# Substitutions in a minibinder against a Burkholderia RHS repeat protein

The target was an RHS repeat protein from Burkholderia, possibly a single domain of it: RYDSRGQLVAIVDASGSEARFEYDDAQQLVAVRLPTGLRVELEYDHLRRLIARKAPDGTTTSYRYGARGELLRIVQGDRETRLDYDARLRSSEIVLPGGARFRRQVDVLGRLLEETGPDGQCTRFDYRAGPDNPRGALRTITRP

The starting design was a 63-residue minibinder: MKSRRFEYEGYDILIVSDEDDDDEDNPMIFVYDKKTGLAHVVFGKYELLAFLSQRGISILDLQ

Predicted starting complex, target first:
């Protein structure tokens, strides 16, 4: 369900549960009313970046960005999630508060080349173009 | 810990939830913009759907 500006204002799932979405005059999402009736609030800085989320239970999440606009940290009380990127924004790592790590690497087209999960399992993706794959579609997935 | 990854309309989506939380309604969802390589984070499916909708992306297949 959308308003006259094409903004999503409600979702009704198959069970009839409804979520609603509120926007400010700059068309930024500022609130989500969950099907339970509970409300999430969102705040942005003058650069239109999400800087705070207030959960219904009072838990506040803050967001911190680097000079390139990249999200670097998410803080919820004393719990911190860290994100790191390489210089070209093609490699990244997520470190969760418990120490679990997720890594990803993409090619120049943004296609996933490699991912590593918290157990160290490495998955590689192959898109090599050739007579049997002229568009470079996904050819193989390799796991250890 | 549980995780789930899929690609949708120019985004790589990674959903992370605690293994011990059978009724997790608001998992942490990392949304990578494949164009920029930058990540966004939302919590739960409704925030993900709103995120995608604001960017002109159809959400009918994700309900």
């Amino acid at each position: 369900r959308y308003d006259s500006r094409g903004q999503l204002v409600a979702i009704v799932d198959a069970s009839g549960s409804e979520a609603r979405f509120e926007y400010d005059d700059a068309q930024q999402l500022v609130a989500v009313r969950l099907p339970t009736g509970l409300r999430v609030e969102l705040e942005y800085d003058h650069l239109r970046r999400l800087i705070a989320r207030k959960a219904p239970d009072g838990t506040t999440t803050s967001y911190r960005y680097g000079a390139r606009g990249e999200l670097l940290r998410i803080v919820q009380g004393d719990r911190e999630t860290r994100l790191d990127y390489d210089a070209r924004l093609r490699s990244s790592e997520i470190v969760l508060p418990g120490g679990a790590r997720f890594r990803r690497q993409v090619d120049v087209l943004g296609r996933l080349l490699e991912e590593t999960g918290p157990d160290g399992q490495c998955t590689r993706f192959d898109y090599r173009a050739g007579p049997d794959n002229p568009r470079g579609a996904l050819r193989t997935i390799t796991r250890p | 810990m549980k995780s789930r990854r899929f690609e949708y309309e120019g985004y790589d989506i990674l959903i992370v939830s605690d293994e011990d939380d059978d009724d997790e309604d608001n998992p942490m969802i990392f949304v990578y913009d494949k164009k920029t390589g930058l990540a966004h984070v939302v919590f739960g499916k409704y925030e993900l759907l709103a995120f995608l909708s604001q960017r002109g992306i159809s959400i009918l297949d994700l309900q």

The site lay across a series of target strands and their connecting loops. The binder's four strands faced a largely hydrophobic stretch that included target Leu71, Ile74, Leu83, Ile94, Leu96 and Phe102, with Arg104 alongside. Its helix lay against target Leu8, Ile11, Ala19 and Phe21, and reached Arg53.

All structures and binding outcomes here were computed, and none was measured. Each trial made substitutions in the running best, initially the starting design, and was compared with it.

## The third strand and its surroundings

Trial 1 was F30W+Y32F, and the predicted call was that binding stayed flat. Binder Phe30 had packed against target Thr81, Leu83, Ile94 and Leu96, whereas the larger Trp30 reached Ile74 and gave up Leu96. Binder Phe32 kept the tyrosine's contacts with target Ile94 and Arg104 and added Phe102. The patch seemed to accommodate different aromatic rings, but neither substitution was kept.

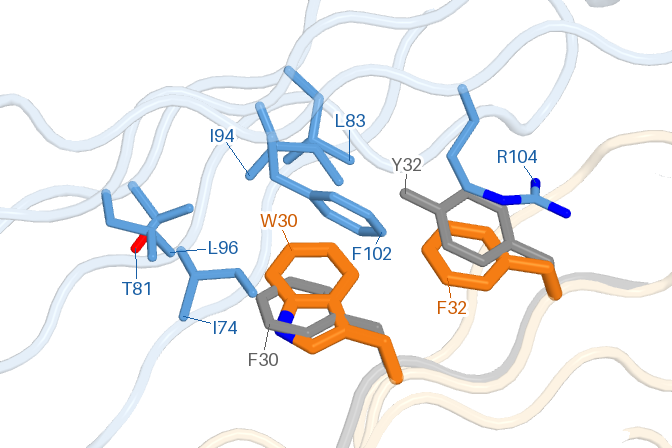
F30W+Y32F near target Ile74, Leu83, Ile94, Leu96 and Arg104, with old side chains gray, new ones orange and target residues blue. Dashes in these pictures mark polar contacts in a single prediction; some don't hold up in repeat predictions, and the text doesn't count them.

In trial 2, the predicted affinity conferred by Y32F alone about equalled that of the running best. The binder's ring still lay against target Ile94 and Arg104, suggesting that the tyrosine hydroxyl contributed little. The starting design stayed in place.

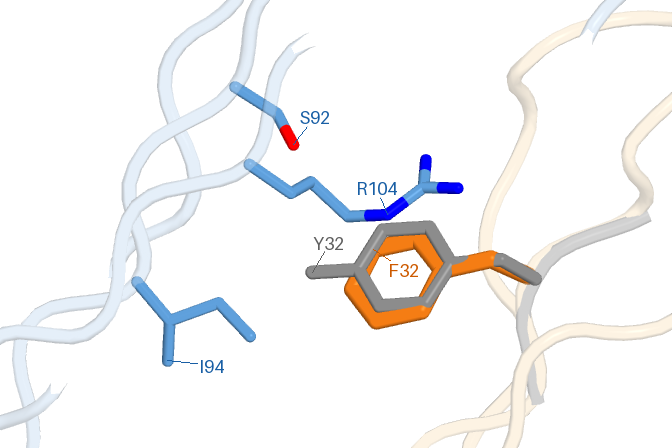
Y32F beside target Ser92, Ile94 and Arg104.

The computed outcome of trial 3, H40Y, was a wash. Neither histidine nor tyrosine at this position on the binder's fourth strand made lasting contact with the target, and the substitution was dropped.

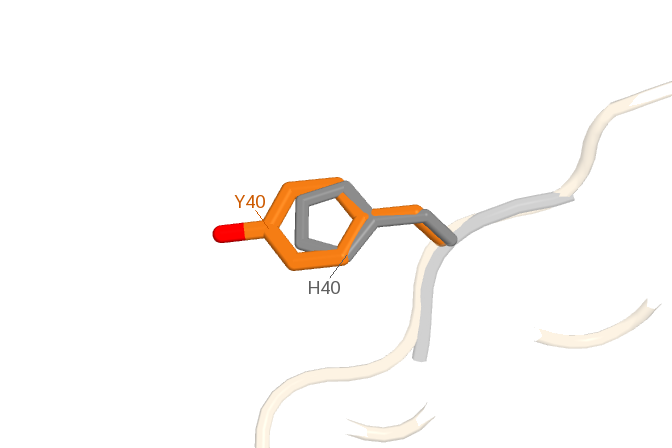
H40Y, with no target residue near enough to be drawn.

For trial 4, F30Y+E47R, predicted binding was sharply down. The variant could not be placed reliably on the target, so any explanation rests on the old contacts. Binder Tyr30 would bring a hydroxyl into a hydrophobic patch, while Arg47 on the helix would replace a salt bridge to target Arg53 with like charges. Either could have been costly, and both were discarded.

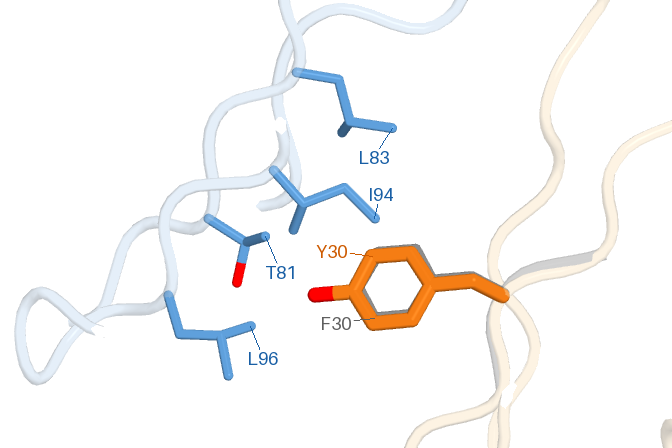
F30Y, overlaid on the earlier design's pose, with target Thr81, Leu83, Ile94 and Leu96.

In trial 5, the modelled affinity of D25N+Y32F+K34Q exceeded that of the running best. Binder loop position 25 had no steady target contact before or after, Phe32 kept target Ile94 and Arg104, and Gln34 lay against target Gly110 as the lysine had. Binder Met1 picked up target Pro118, while binder Leu38 lost target Leu89. These contacts did not explain the gain, although Y32F's neutrality alone pointed to the loop substitutions or the combination. All three were carried forward.

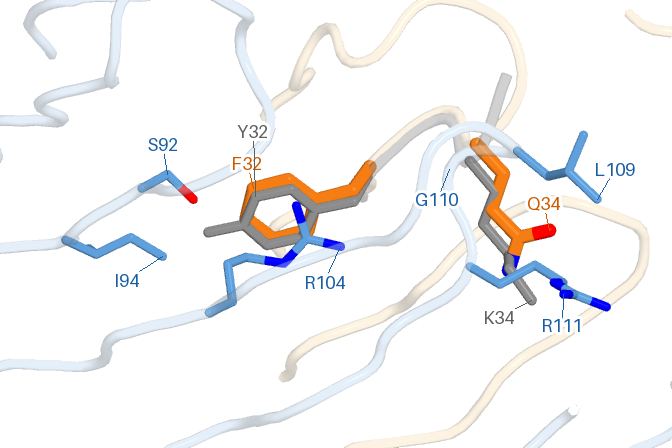
Y32F and K34Q with target Ile94, Arg104, Gly110 and Arg111.

## Aromatic side chains on the sheet and helix

The predicted outcome of trial 6, F32E+Y46M, was a loss against the new running best. Binder Glu32 formed a salt bridge with target Arg104 but no longer covered Ile94. On the binder's helix, Met46 retained target Ile11, Ala19 and Phe21 but missed Pro35. The new charge pair apparently did not repay the lost packing, and the variant was set aside.

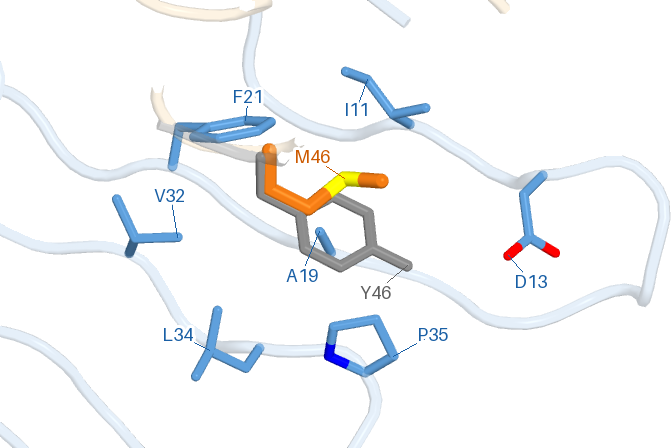
Y46M near target Ile11, Ala19, Phe21 and Pro35.

The call for trial 7, L14M+F32E, was that computed binding went down. Binder Glu32 again traded target Ile94 for the Arg104 salt bridge. On the binder's second strand, Leu14 had rested on target Phe102, whereas Met14 only grazed Ile94. Two losses sharing F32E cast suspicion on the glutamate, though neither isolated it. Neither substitution was retained.

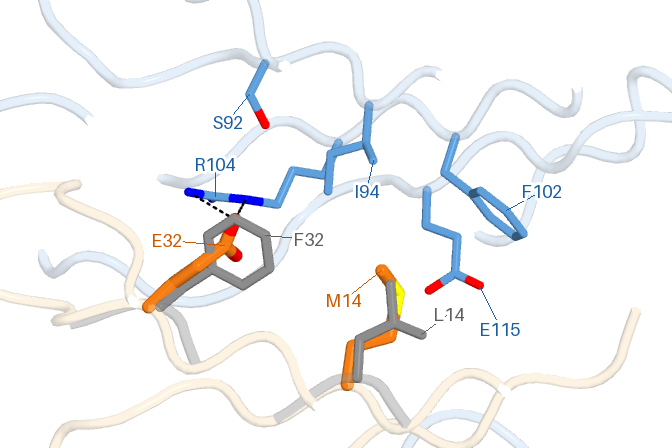
F32E and L14M with target Ile94, Phe102 and Arg104.

In trial 8, the expected affinity with Y46K roughly matched that of the running best. Binder Lys46 lost target Ile11 and Pro35, kept Ala19 and Phe21, and made a salt bridge with target Asp13. Lysine can pack through its hydrocarbon stem while presenting a charged tip, which may have offset the missing ring. Tyr46 stayed.

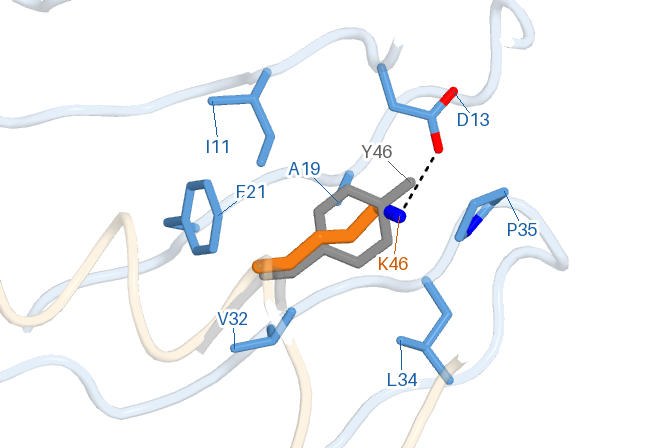
Y46K near target Ile11, Asp13, Ala19 and Phe21.

For trial 9, F30K, the modelled outcome was a loss. Of the target residues that binder Phe30 had covered, Lys30 kept only Ile94, giving up Thr81, Leu83 and Leu96. Unlike the lysine at position 46, it found no acidic partner. This single substitution suggested that the patch needed a broad nonpolar side chain, and Phe30 was retained.

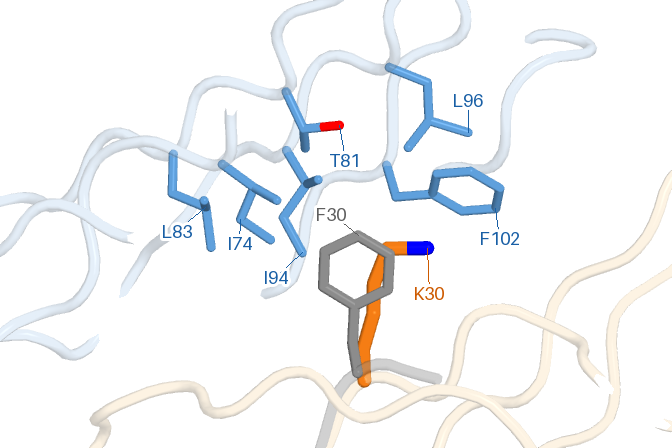
F30K among target Thr81, Leu83, Ile94 and Leu96.

## The fourth strand and nearby loops

Trial 10 was S17A+G37Y, and predicted binding was up. Binder Gly37, at the start of the fourth strand, had only brushed target Leu89. Tyr37 packed against target Leu89, Arg90, Val106, Val108 and Gly110 and hydrogen-bonded to the Val108 backbone. Binder position 17 had no stable target contact either way. The tyrosine filling unused space was the likelier cause, though it was not tested alone. Both substitutions entered the running best.

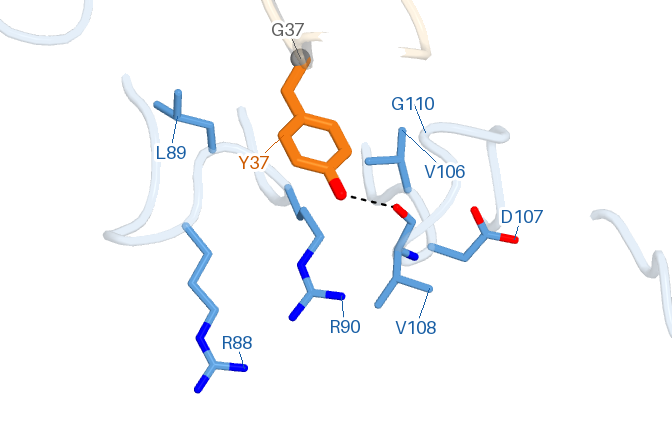
G37Y with target Leu89, Arg90, Val106, Val108 and Gly110.

In trial 11, the computed affinity of L14I+F32L+Q34M trailed that of the running best. Binder Ile14 still met target Phe102, but Leu32 kept only Arg104, and Met34 loosened its contact with Gly110. Binder Arg5 and Asp23 also came close to like charges on the target. No single cause could be assigned, but leucine at position 32 had lost target Ile94 just as glutamate had. The variant was dropped.

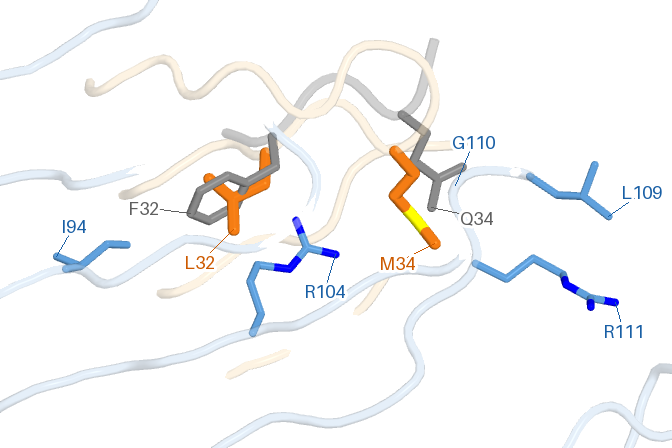
Q34M and F32L with target Ile94, Arg104 and Gly110.

The predicted outcome of trial 12, D12L+Y37E+L60D, was a loss. Binder Leu12, on the second strand, could not maintain the aspartate's salt bridge with target Arg104. Binder Glu37 paired with that arginine instead, but surrendered target Arg90, Val108, Gly110 and the backbone hydrogen bond. Binder loop position 60 lost a glancing contact with target Arg1. The running best was unchanged.

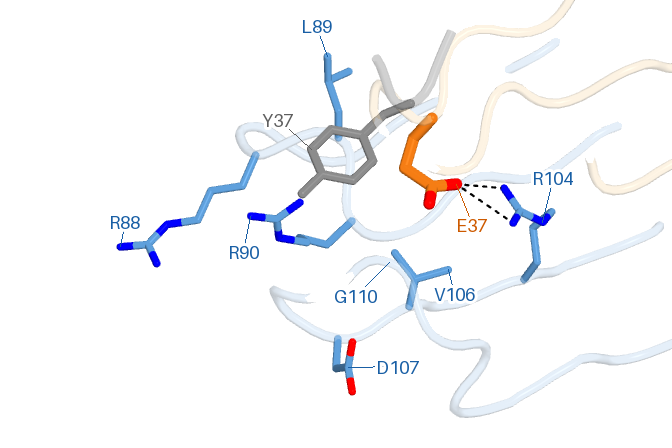
Y37E near target Leu89, Arg90, Arg104 and Val106.

The call for trial 13, L60D alone, was that modelled binding went up. Binder Leu60 had scarcely reached target Arg1, and Asp60 made no persistent contact, so the contacts offered no explanation. An exposed position may simply have suited a polar residue. The result also pointed to D12L, Y37E or both as the source of the previous loss. L60D was carried forward.

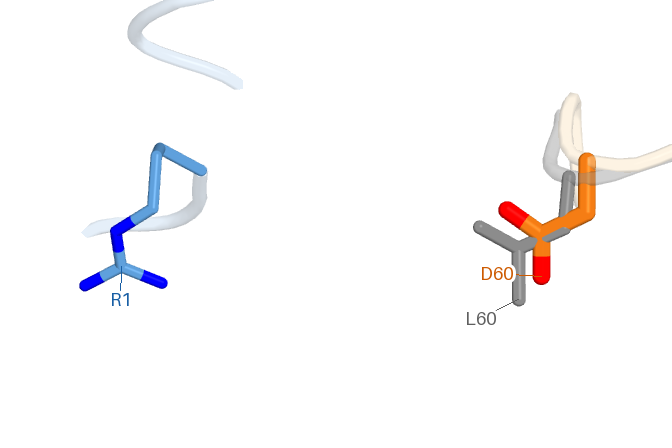
L60D near target Arg1.

## Packing along the sheet, helix and loops

In trial 14, the predicted affinity of A39G+L49I fell below that of the running best. Binder Ala39, on the fourth strand, had lightly touched target Leu71, Leu83 and Tyr85, while Gly39 grazed only Leu71. Binder Ile49 kept target Ile11, but binder Ile59 lost target Leu8. Some new contacts appeared, including a salt bridge from binder Lys45 to target Asp13. Glycine can destabilize a strand, and a β-branched residue a helix, so either might have contributed. Neither was kept.

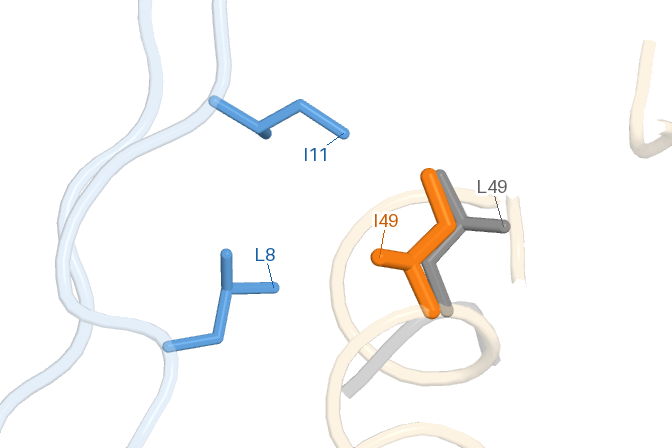
L49I beside target Leu8 and Ile11.

For trial 15, Y37M+V41A+E47K, the computed outcome was a loss. Binder Met37 preserved packing on target Leu89, Val108 and Gly110 but lacked the backbone hydrogen bond. Binder Ala41 only skimmed target Leu71 and Ile74, where valine had packed. Binder Lys47 reached target Val32 but put positive charge beside Arg53 in place of the salt bridge. Each change was a plausible cost, and all were discarded.

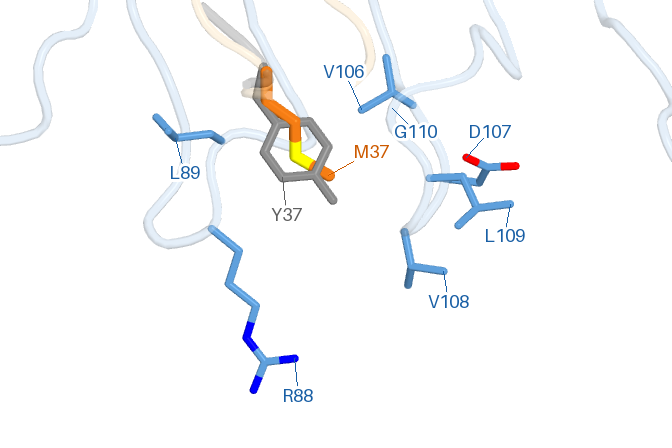
Y37M with target Leu89, Val106, Val108 and Gly110.

Trial 16 was N26S+F30L+F43L, and predicted binding was far down. No dependable bound arrangement emerged. Previously, binder Asn26 had just brushed target Arg53, Phe30 had covered the patch around target Leu83 and Ile94, and Phe43, on the fourth strand, had packed against target Arg53, Thr61 and Gln76. Removing both rings may have left too little packing to hold the sheet in place. The running best stood.

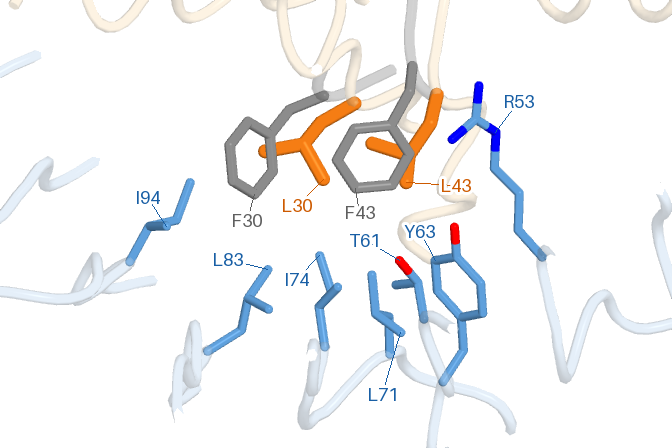
F30L and F43L with target Arg53, Thr61, Leu83 and Ile94.

In trial 17, the expected affinity of Y46L+E47L+I59V trailed that of the running best. Binder Leu46 held target Ala19 and Phe21 but lost Ile11 and Pro35, without the salt bridge that lysine had supplied. Binder Leu47 exchanged the target Arg53 salt bridge for packing on Val32, and the shorter binder Val59 lost target Leu8. Hydrophobicity alone seemed insufficient here, and none was retained.

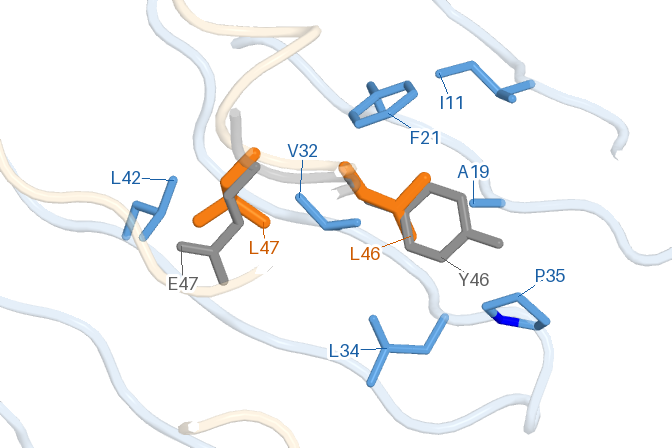
Y46L and E47L with target Ile11, Ala19, Phe21, Val32 and Pro35.

The modelled outcome of trial 18, P27A, was a gain. Neither proline nor alanine at this binder loop position held a target contact. Elsewhere, binder Asn25 gained packing on target Leu34, and binder Asp12 on target Leu112. Freeing the backbone from proline's ring may have let the binder settle differently. The substitution was kept.

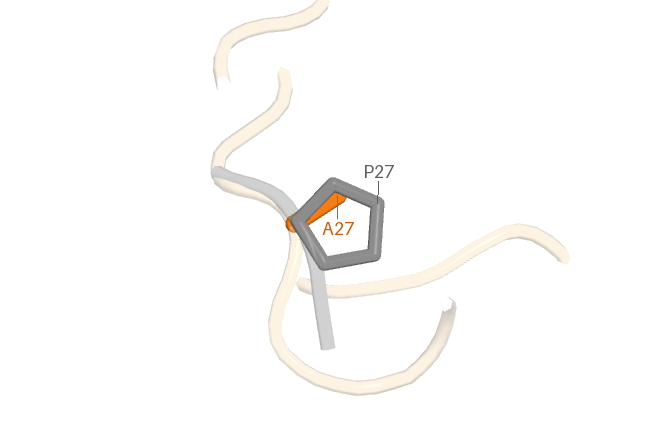
P27A, with no target residue close enough to be shown.

## The interface as a whole

The best design carried S17A+D25N+P27A+Y32F+K34Q+G37Y+L60D. It had a confidently modelled interface and was predicted to bind far better than the start.

Its sequence was: MKSRRFEYEGYDILIVADEDDDDENNAMIFVFDQKTYLAHVVFGKYELLAFLSQRGISIDDLQ

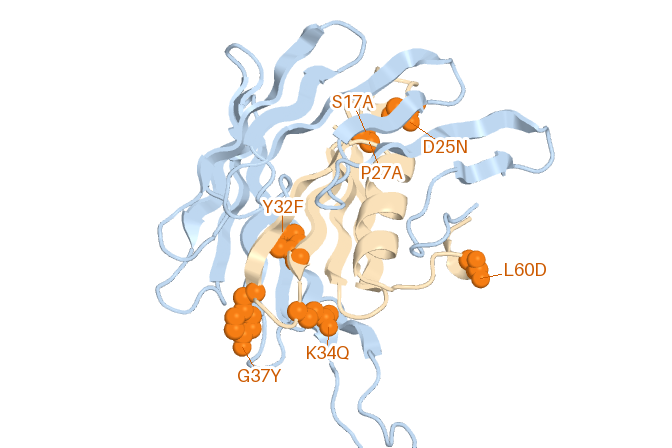
The final complex, with the target pale blue, the binder pale orange and side chains that differ from the start as orange spheres.

The predictions favored aromatic side chains across the binder's sheet: Phe30 over target Leu83, Ile94 and Leu96, a ring at position 32 spanning target Ile94 and Arg104, Tyr37 against the target loops around Leu89 and Val108, and Phe43 by target Arg53 and Thr61. Aliphatic residues completed this surface, with binder Leu14 and Val16 on target Phe102 and binder Val41 on target Leu71 and Ile74. Binder position 46 accepted either tyrosine for broad packing or lysine paired with target Asp13.

The favored designs also kept acidic partners for two target arginines, binder Asp12 for Arg104 and Glu47 for Arg53. Much of this evidence came from combined substitutions, so individual preferences remain inferences. Binder loop positions with little direct contact were worth varying, as Ala27 and Asp60 each showed alone. The predictions argued against lysine at position 30, smaller side chains at the main packing positions, positive charge facing target Arg53, and giving up a ring at position 32 or 37 for a salt bridge.